The surface covered by this antibody Fv is a patch of loops and helices, part greasy and part charged, on a helix-hairpin-helix domain-containing protein from an Ignavibacteria bacterium. Every structure and binding effect described here is computed, not measured.

Target: MAASEDSLKSLKVIPAEDTNTELVFEVIDINTASKEQLTGLPGVGESTAEKIISYRNNNKFRKAEDIMNVKGIGKKKFGKMKNFIKTE

Starting design: VH: EVQLQQSGTVLARPGTSVKMSCKASGYTSTSHYMHWVKQRPGQGLEWIGSINPGSGKANYKQKFKGKAKLTAVTSASTAYMEVNSLTNEDSAVYYCTRAYLGPILAYWGQGTLVTVSA VL: DIQMTQTTSSLSASLGDRVTIGCRASQDINDLVNWYQQKPDGAVRLLIYYDDKLQSGVPSRFSGSGSGTHFSLTISNLEQEDIGTYFCHQVMQELWTFGSGTKLEIK

The predicted pose of the binder on its target:
């Protein structure tokens, strides 16, 4: 169920802050990610990935929390994925 | 297909340094972090840190700050780890690994064995 | 740091058995746990990610389950090629930690 390598090449690292918390991995842009990339998110299978894509065709995600506007993605699923997604 | 090819076995003396390599192929090396993992003989896996090959910025687990140095050469699609001031505690197999997405470590090098002995 | 505990350091089973390997997190990790297999020659591969998602190319006899702080990897119908050491890996926090491993041997 992993996405293809070509669909992931645009991912970027969120820069570290002057805090004790650092990101050590790349995140994906939910407005541009392929279906394969989306299924790599926690709580997102094929059906949910299709719903994300359908939603964004008509509604740009302006902030990460907007993914909860997609049917089937509530607070629990968002809590699992929030550190792995971005909107730009 | 993604492949990570690591440099060969190192026999080293205490107090010296070792620099090992991880050559990436099958993808654009600047598109993903490279992670490094340590395994002492008969022990489990321990994350050392990661490097963004594009920016050269590295992040380390606290115990490895100053002990390990991660670098990358993008033109060669190769990441490096240098371990300094070697002691017996540094004798281990060291793996490089790349995520498929986020923290999903789907691709692993074959490991580099480092043996430190007097 | 989040500690990942694999209490069983080794176990022996017979071909065809169902084997369950456990892993406990020191705090709730939102099911953000991955499982890896290390073959006797040292080769490491990902088996399961995010608790219950099967990695591409991994046989369906491998499955993951759990929630909260208790997680398990199950191997149904054990085969000779399944000999190796199995590690859980928490990916909730960026300072990732692995369990100490469970070595699986065939009787």
């Amino acid at each position: 169920m992993a996405a293809s390598e070509d669909s992931l090449k645009s991912l970027k690292v969120i820069p570290a802050e002057d805090t004790n918390t650092e990101l050590v991995f790349e995140v994906i842009d939910i407005n541009t990610a392929s279906k394969e990339q989306l299924t790599g998110l926690p709580g997102v299978g094929e059906s949910t990935a299709e719903k994300i894509i359908s939603y964004r065709n008509n509604n740009k995600f302006r902030k990460a929390e907007d993914i909860m506007n997609v049917k089937g993605i509530g607070k629990k699923k968002f809590g699992k994925m929030k550190n792995f997604i971005k909107t730009e | 297909e993604v492949q990570l090819q690591q440099s060969g076995t190192v026999l080293a003396r205490p107090g010296t340094s070792v620099k090992m390599s991880c050559k990436a192929s099958g993808y654009t090396s600047t598109s993903h972090y490279m992670h490094w993992v340590k395994q002492r003989p008969g022990q489990g896996l321990e994350w050392i840190g990661s490097i963004n090959p594009g920016s050269g910025k590295a992040n380390y687990k606290q115990k490895f700050k100053g002990k390990a140095k991660l670098t990358a050469v993008t033109s060669a699609s190769t990441a490096y780890m240098e371990v300094n001031s070697l002691t017996n505690e540094d004798s281990a197999v060291y793996y490089c690994t790349r995520a498929y997405l986020g923290p999903i470590l789907a691709y692993w090098g074959q490991g580099t064995l480092v043996t430190v002995s007097a | 740091d989040i500690q990942m505990t694999q209490t069983t350091s080794s176990l022996s089973a017979s071909l065809g058995d169902r084997v369950t390997i456990g892993c406990r997190a020191s705090q709730d990790i939102n099911d953000l746990v991955n499982w890896y297999q290390q073959k006797p020659d040292g080769a490491v591969r990902l088996l399961i990610y995010y608790d219950d998602k099967l990695q591409s190319g991994v046989p369906s006899r491998f499955s993951g389950s759990g929630s909260g702080t208790h997680f398990s990897l199950t191997i149904s119908n054990l085969e000779q090629e399944d000999i190796g050491t199995y590690f859980c890996h928490q990916v909730m926090q960026e300072l990732w930690t692995f369990g100490s491993g469970t070595k699986l041997e065939i009787k």

Numbering is sequential along each chain. Binder residues are marked VH or VL, and all others belong to the target.

Q: The first mutant swaps P to M at position 103 of VH and S to I at position 56 of VL. VH P103 rests on F84, while VL S56 has no steady contact. What happens?

A: It is far less likely to bind, by the model. No reliable pose emerges. Methionine may fit this part of CDR-H3 poorly, though neither swap is tested alone.

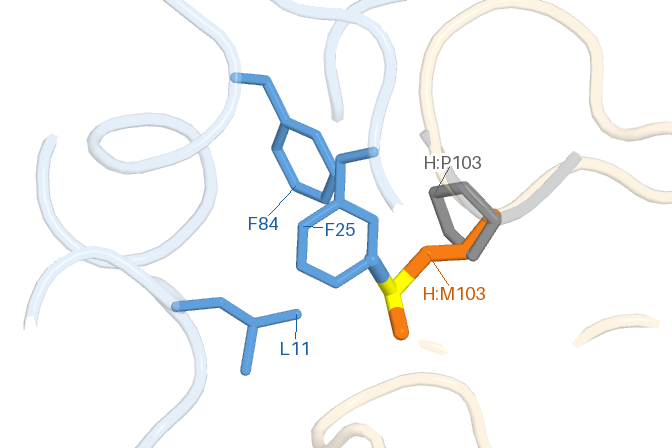
VH P to M at position 103 near target F25 and F84, with the old side chain gray, the new orange and the target blue. Each close-up shows one of several predicted models, with close polar atoms joined by dashes; a bond that most other predictions lack is treated as absent in the text.

Q: What about Y to E at position 100 and P to N at position 103, both in VH? The tyrosine hydrogen-bonds to the backbone of E36, and the proline contacts F84.

A: The pair is expected to hurt badly. The complex cannot be placed with confidence. A new negative charge near E36 could be repelled, and asparagine may cover F84 poorly.

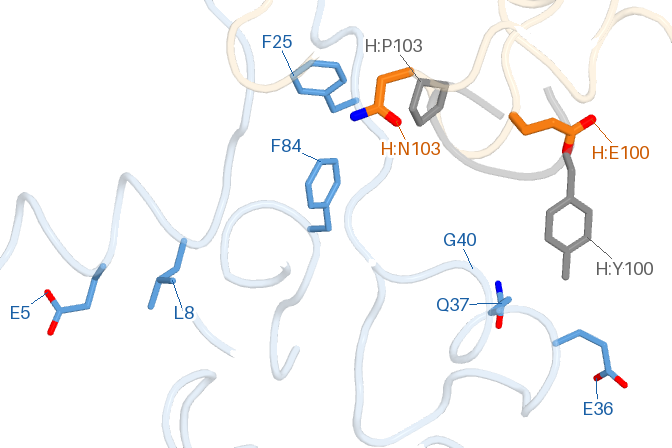
VH Y to E at position 100 and P to N at position 103, with target E36, Q37 and F84.

Q: VH I104 lies against G40. VL Y50 hydrogen-bonds to the G40 backbone and touches L41 and P42. What follows from I to M at position 104 and Y to I at position 50?

A: The mutant is less likely to bind, by the model. In a shifted pose, VH M104 still meets G40, VL I50 touches P42 and F84, and VH Y33 gains hydrogen bonds to E22 and L23. Isoleucine cannot replace the tyrosine's hydrogen bond, a plausible cost.

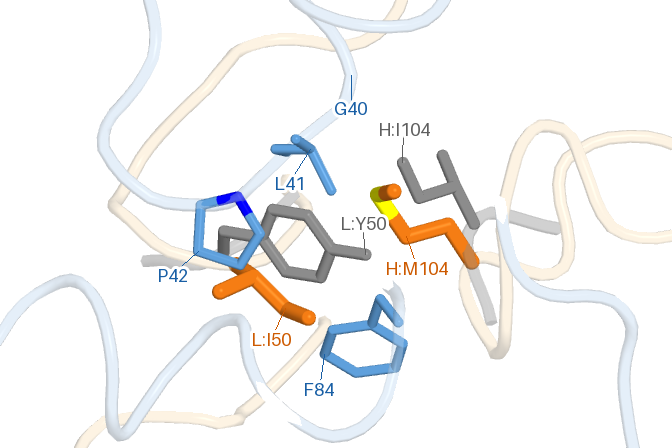
VH I to M at position 104 and VL Y to I at position 50, beside target G40, L41 and P42.

Q: Now try Y to I at position 33 of VH, which covers V24 and F25, with Q to V at position 55 of VL, which has no lasting contact. What is the effect?

A: Predicted binding is about the same, so the starting design stays. VH I33 contacts F25 and E26, and its backbone hydrogen-bonds to E26. The pose moves, costing hydrogen bonds to E36 and L41 and a contact with G40, so gains and losses may cancel.

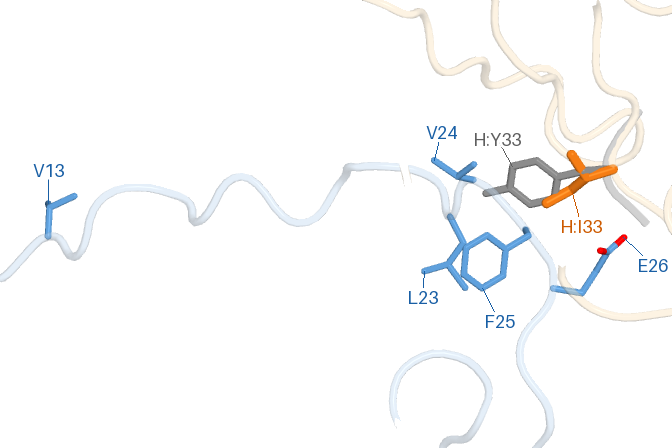
VH Y to I at position 33, with target V24, F25 and E26.

Q: VH L101 leans on I28, Q37 and G40, and VL L32 on P42 and F84. How do L to N at position 101 and L to Y at position 32 fare?

A: They are expected to hurt greatly, and the pose is uncertain. Asparagine gives up a greasy contact, while tyrosine may crowd its neighbours. Either could be responsible.

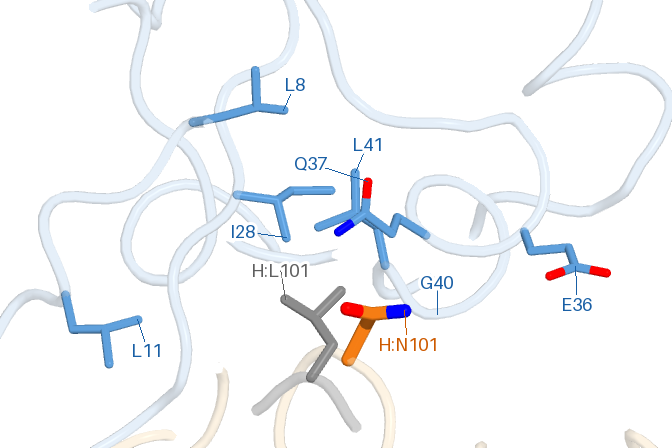
VH L to N at position 101, near target I28, Q37 and G40.

Q: What of S to G at position 31 of VH and Y to G at position 50 of VL? The serine grazes E26, and the tyrosine contacts G40, L41 and P42.

A: Binding is less likely, by the model, which finds no dependable pose. Losing the tyrosine's ring and hydroxyl seems the likelier cause, since the serine touches so little.

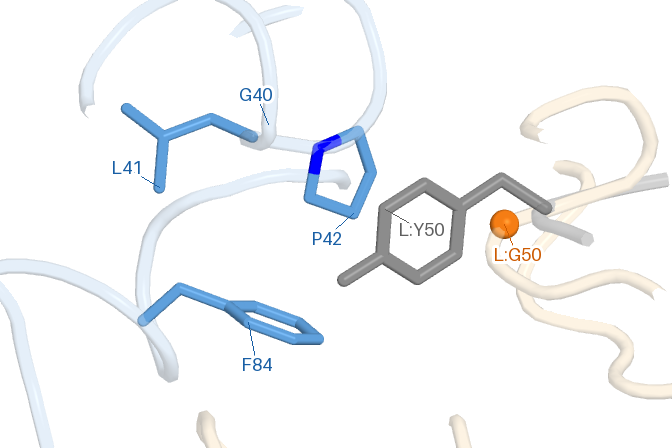
VL Y to G at position 50, facing target G40, L41 and P42.

Q: This mutant has Y to F at position 33 and N to P at position 59 of VH, plus N to L at position 30 of VL. The tyrosine covers V24 and F25, VH N59 brushes E22 through V24, and VL N30 skims G79 and K80. What results?

A: It is more likely to bind, by the model, and becomes the best design so far. VH F33 keeps both contacts and adds a backbone hydrogen bond to E26, while VL L30 remains peripheral. The pose shifts, VH P59 and VH S50 settle against V24, and VH Y100 loses its bond to E36. Better burial of greasy V24 may explain the gain.

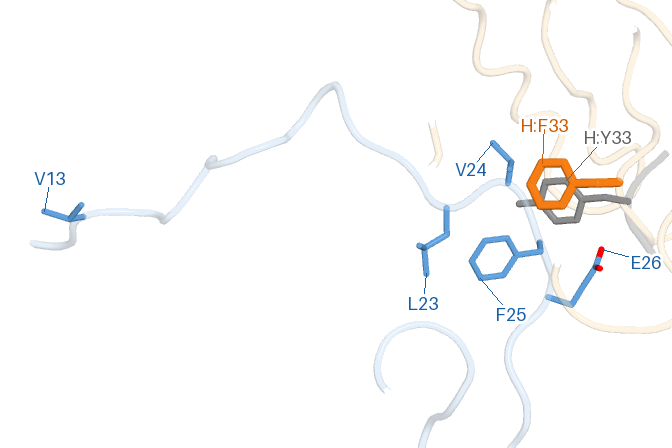
VH Y to F at position 33, alongside target V24, F25 and E26.

Q: VH S50 now sits against V24, and VL Y50 still meets G40 through P42. What if VH takes S to Y at position 50 and VL takes Y to R at position 50?

A: A large loss in binding is expected. No trustworthy pose appears. Tyrosine may be too bulky beside V24, and arginine may be a poor substitute for a flat ring against P42.

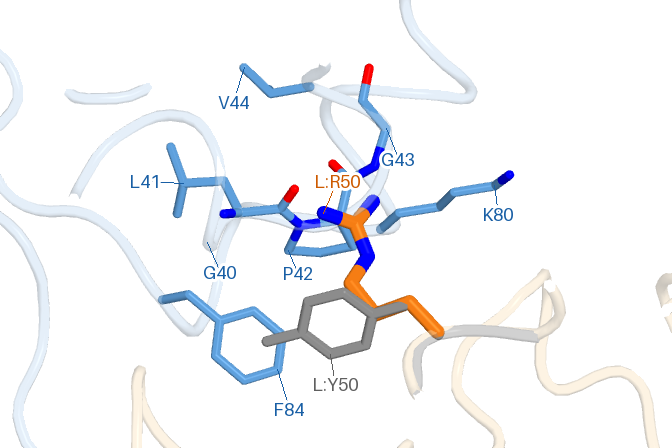
VL Y to R at position 50, laid onto the earlier design's pose near target G40, L41 and P42.

Q: Consider S to D at position 50 and G to L at position 102 of VH. The serine contacts V24, and the glycine only skirts F25, E26 and F84. How does this go?

A: The mutant is much less likely to bind, by the model. VH L102 reaches E26, V27 and F84, but the pose shifts. VH D50 hardly meets V24, and VH H35 and VL W96 lose it. A charge beside this valine probably fits badly, and the leucine may displace the binder.

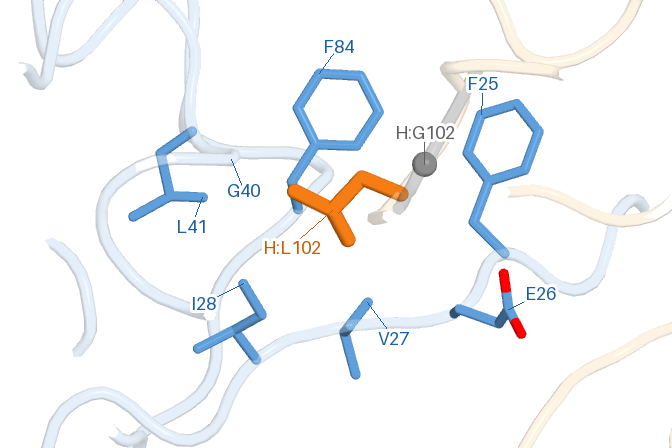
VH G to L at position 102, with target E26, V27 and F84.

Q: VH L101 now contacts Q37, while VL E94 lightly touches T21, E22 and V24. What comes of L to V at position 101 and E to S at position 94?

A: These swaps are expected to help, and both are carried forward. VH V101 lies against G40. VL S94 contacts V24 and hydrogen-bonds to the E22 backbone. Removing a negative charge near E22 may ease repulsion, while valine keeps VH position 101 nonpolar.

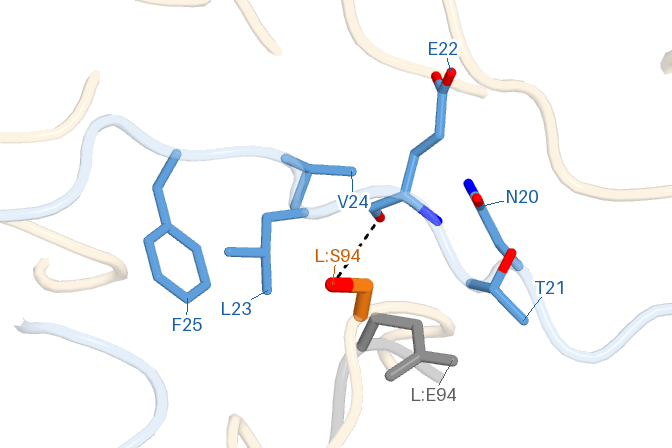
VL E to S at position 94, next to target E22, L23 and V24.

Q: In VL, M92 grazes N83 and Q93 has no steady partner. What about M to F at position 92 and Q to S at position 93?

A: This pair is expected to hurt. VL F92 still only grazes N83, and VL S93 finds no partner. The contacts do not explain the loss.

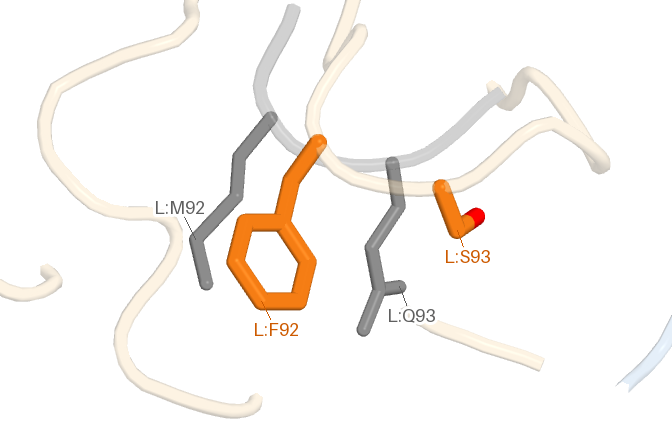
VL M to F at position 92 and Q to S at position 93, with no target residue close enough to draw.

Q: VH P103 now rests on F25 and F84, and VL W96 on V24. What is predicted for P to N at position 103 with W to T at position 96?

A: Binding becomes far less likely, by the model. VH N103 merely brushes V24 and F25, and VL T96 loses steady contact. The shifted pose adds a salt bridge from VH K57 to E22, which apparently cannot offset the lost nonpolar packing.

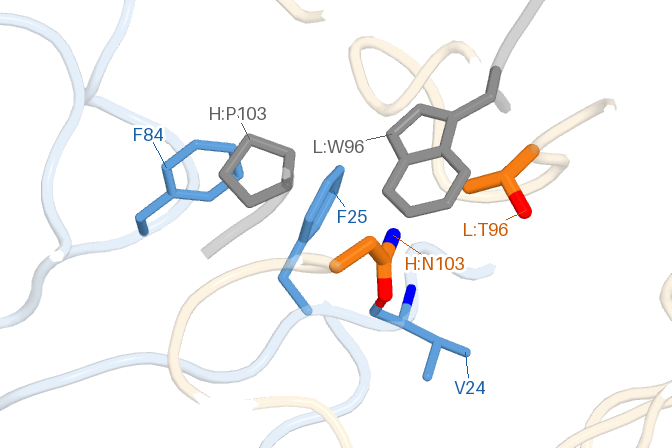
VH P to N at position 103 and VL W to T at position 96, with target V24, F25 and F84.

Q: Take P to Q at position 103 and I to K at position 104 of VH. The proline touches F25 and F84, and the isoleucine G40. What happens?

A: This mutant is more likely to bind, by the model, and is the new best design so far. VH Q103 keeps both phenylalanine contacts and hydrogen-bonds to the E26 backbone. As the pose moves, VH H32 also bonds to E26. VH K104 has no steady contact, and some packing on G40 and L41 goes. Glutamine, longer than asparagine, may be able to pack and hydrogen-bond at once.

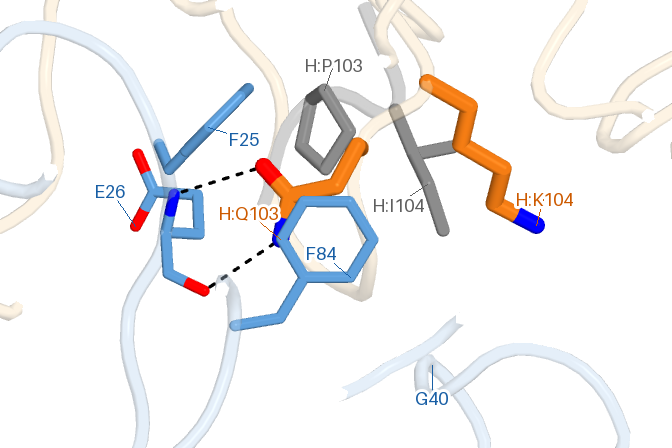
VH P to Q at position 103 and I to K at position 104, with target F25, E26, G40 and F84.

Q: VH Q103 spans F25, E26 and F84, and VL W96 covers V24. How do Q to G at position 103 and W to T at position 96 compare?

A: They are expected to hurt. In the shifted pose, VH G103 scarcely touches the phenylalanines, VL T96 meets F25 instead of V24, and VH Q103's and VH H32's hydrogen bonds to E26 are gone. Packing regained on G40 and L41 seems too little to compensate.

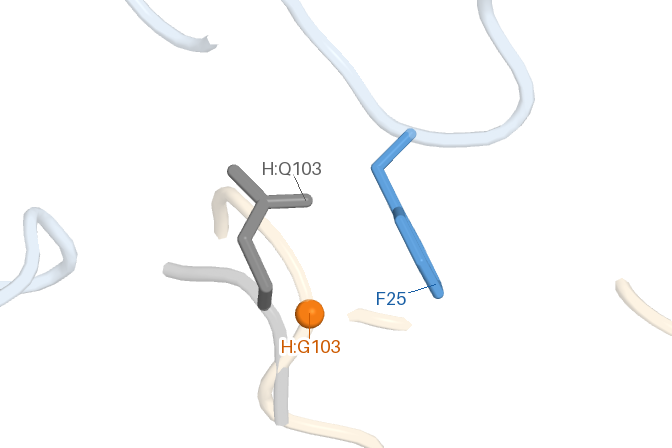
VH Q to G at position 103 near target F25, with the old binder laid onto the new pose.

Q: VH H32 hydrogen-bonds to E26. VH F33 covers V24 and F25 and bonds to E26 through its backbone. What about H to Y at position 32 and F to L at position 33?

A: The mutant is about as likely to bind, by the model, and is not kept. VH Y32 only brushes E26. VH L33 contacts V24 and E26 and keeps the backbone bond, while VH K57 gains contact with L23. That bond needs no particular side chain, which may explain the tolerance.

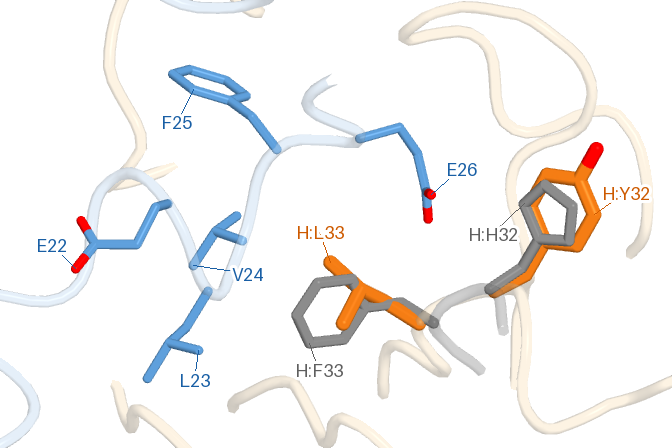
VH H to Y at position 32 and F to L at position 33, with target V24, F25 and E26.

The best design overall is the mutant that introduced VH Q103 and VH K104. It also carries VH F33, P59 and V101, and VL L30 and S94. It has a confident modelled interface and is predicted to be far more likely to bind than the start.

Final design: VH: EVQLQQSGTVLARPGTSVKMSCKASGYTSTSHFMHWVKQRPGQGLEWIGSINPGSGKAPYKQKFKGKAKLTAVTSASTAYMEVNSLTNEDSAVYYCTRAYVGQKLAYWGQGTLVTVSA VL: DIQMTQTTSSLSASLGDRVTIGCRASQDILDLVNWYQQKPDGAVRLLIYYDDKLQSGVPSRFSGSGSGTHFSLTISNLEQEDIGTYFCHQVMQSLWTFGSGTKLEIK

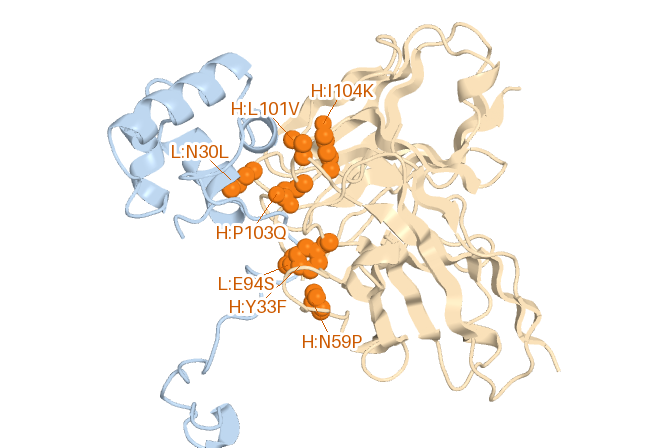
The final complex, with the target pale blue, the binder pale orange and side chains that differ from the start as orange spheres.

The predictions favor nonpolar cover for V24 and F25, supplied by VH F33, W47 and P59 and VL W96, with small, neutral VL S94 bonding to the V24 backbone. VH position 33 appears to accept several greasy side chains. VH Q103 joins packing on F25 and F84 to a hydrogen bond with the E26 backbone. VL Y50 offers a hydroxyl to G40 and a ring to P42, with nonpolar VL L32 and VH V101 covering nearby surface. Salt bridges pair VH K57 with E22 and VL D31 with K80.

The predictions disfavor replacing VL Y50 or VL W96, putting bulk or charge at VH position 50, placing acids near E22 or E36, and using methionine, asparagine or glycine at VH position 103. Every swap was made alongside another, so these preferences remain inferences.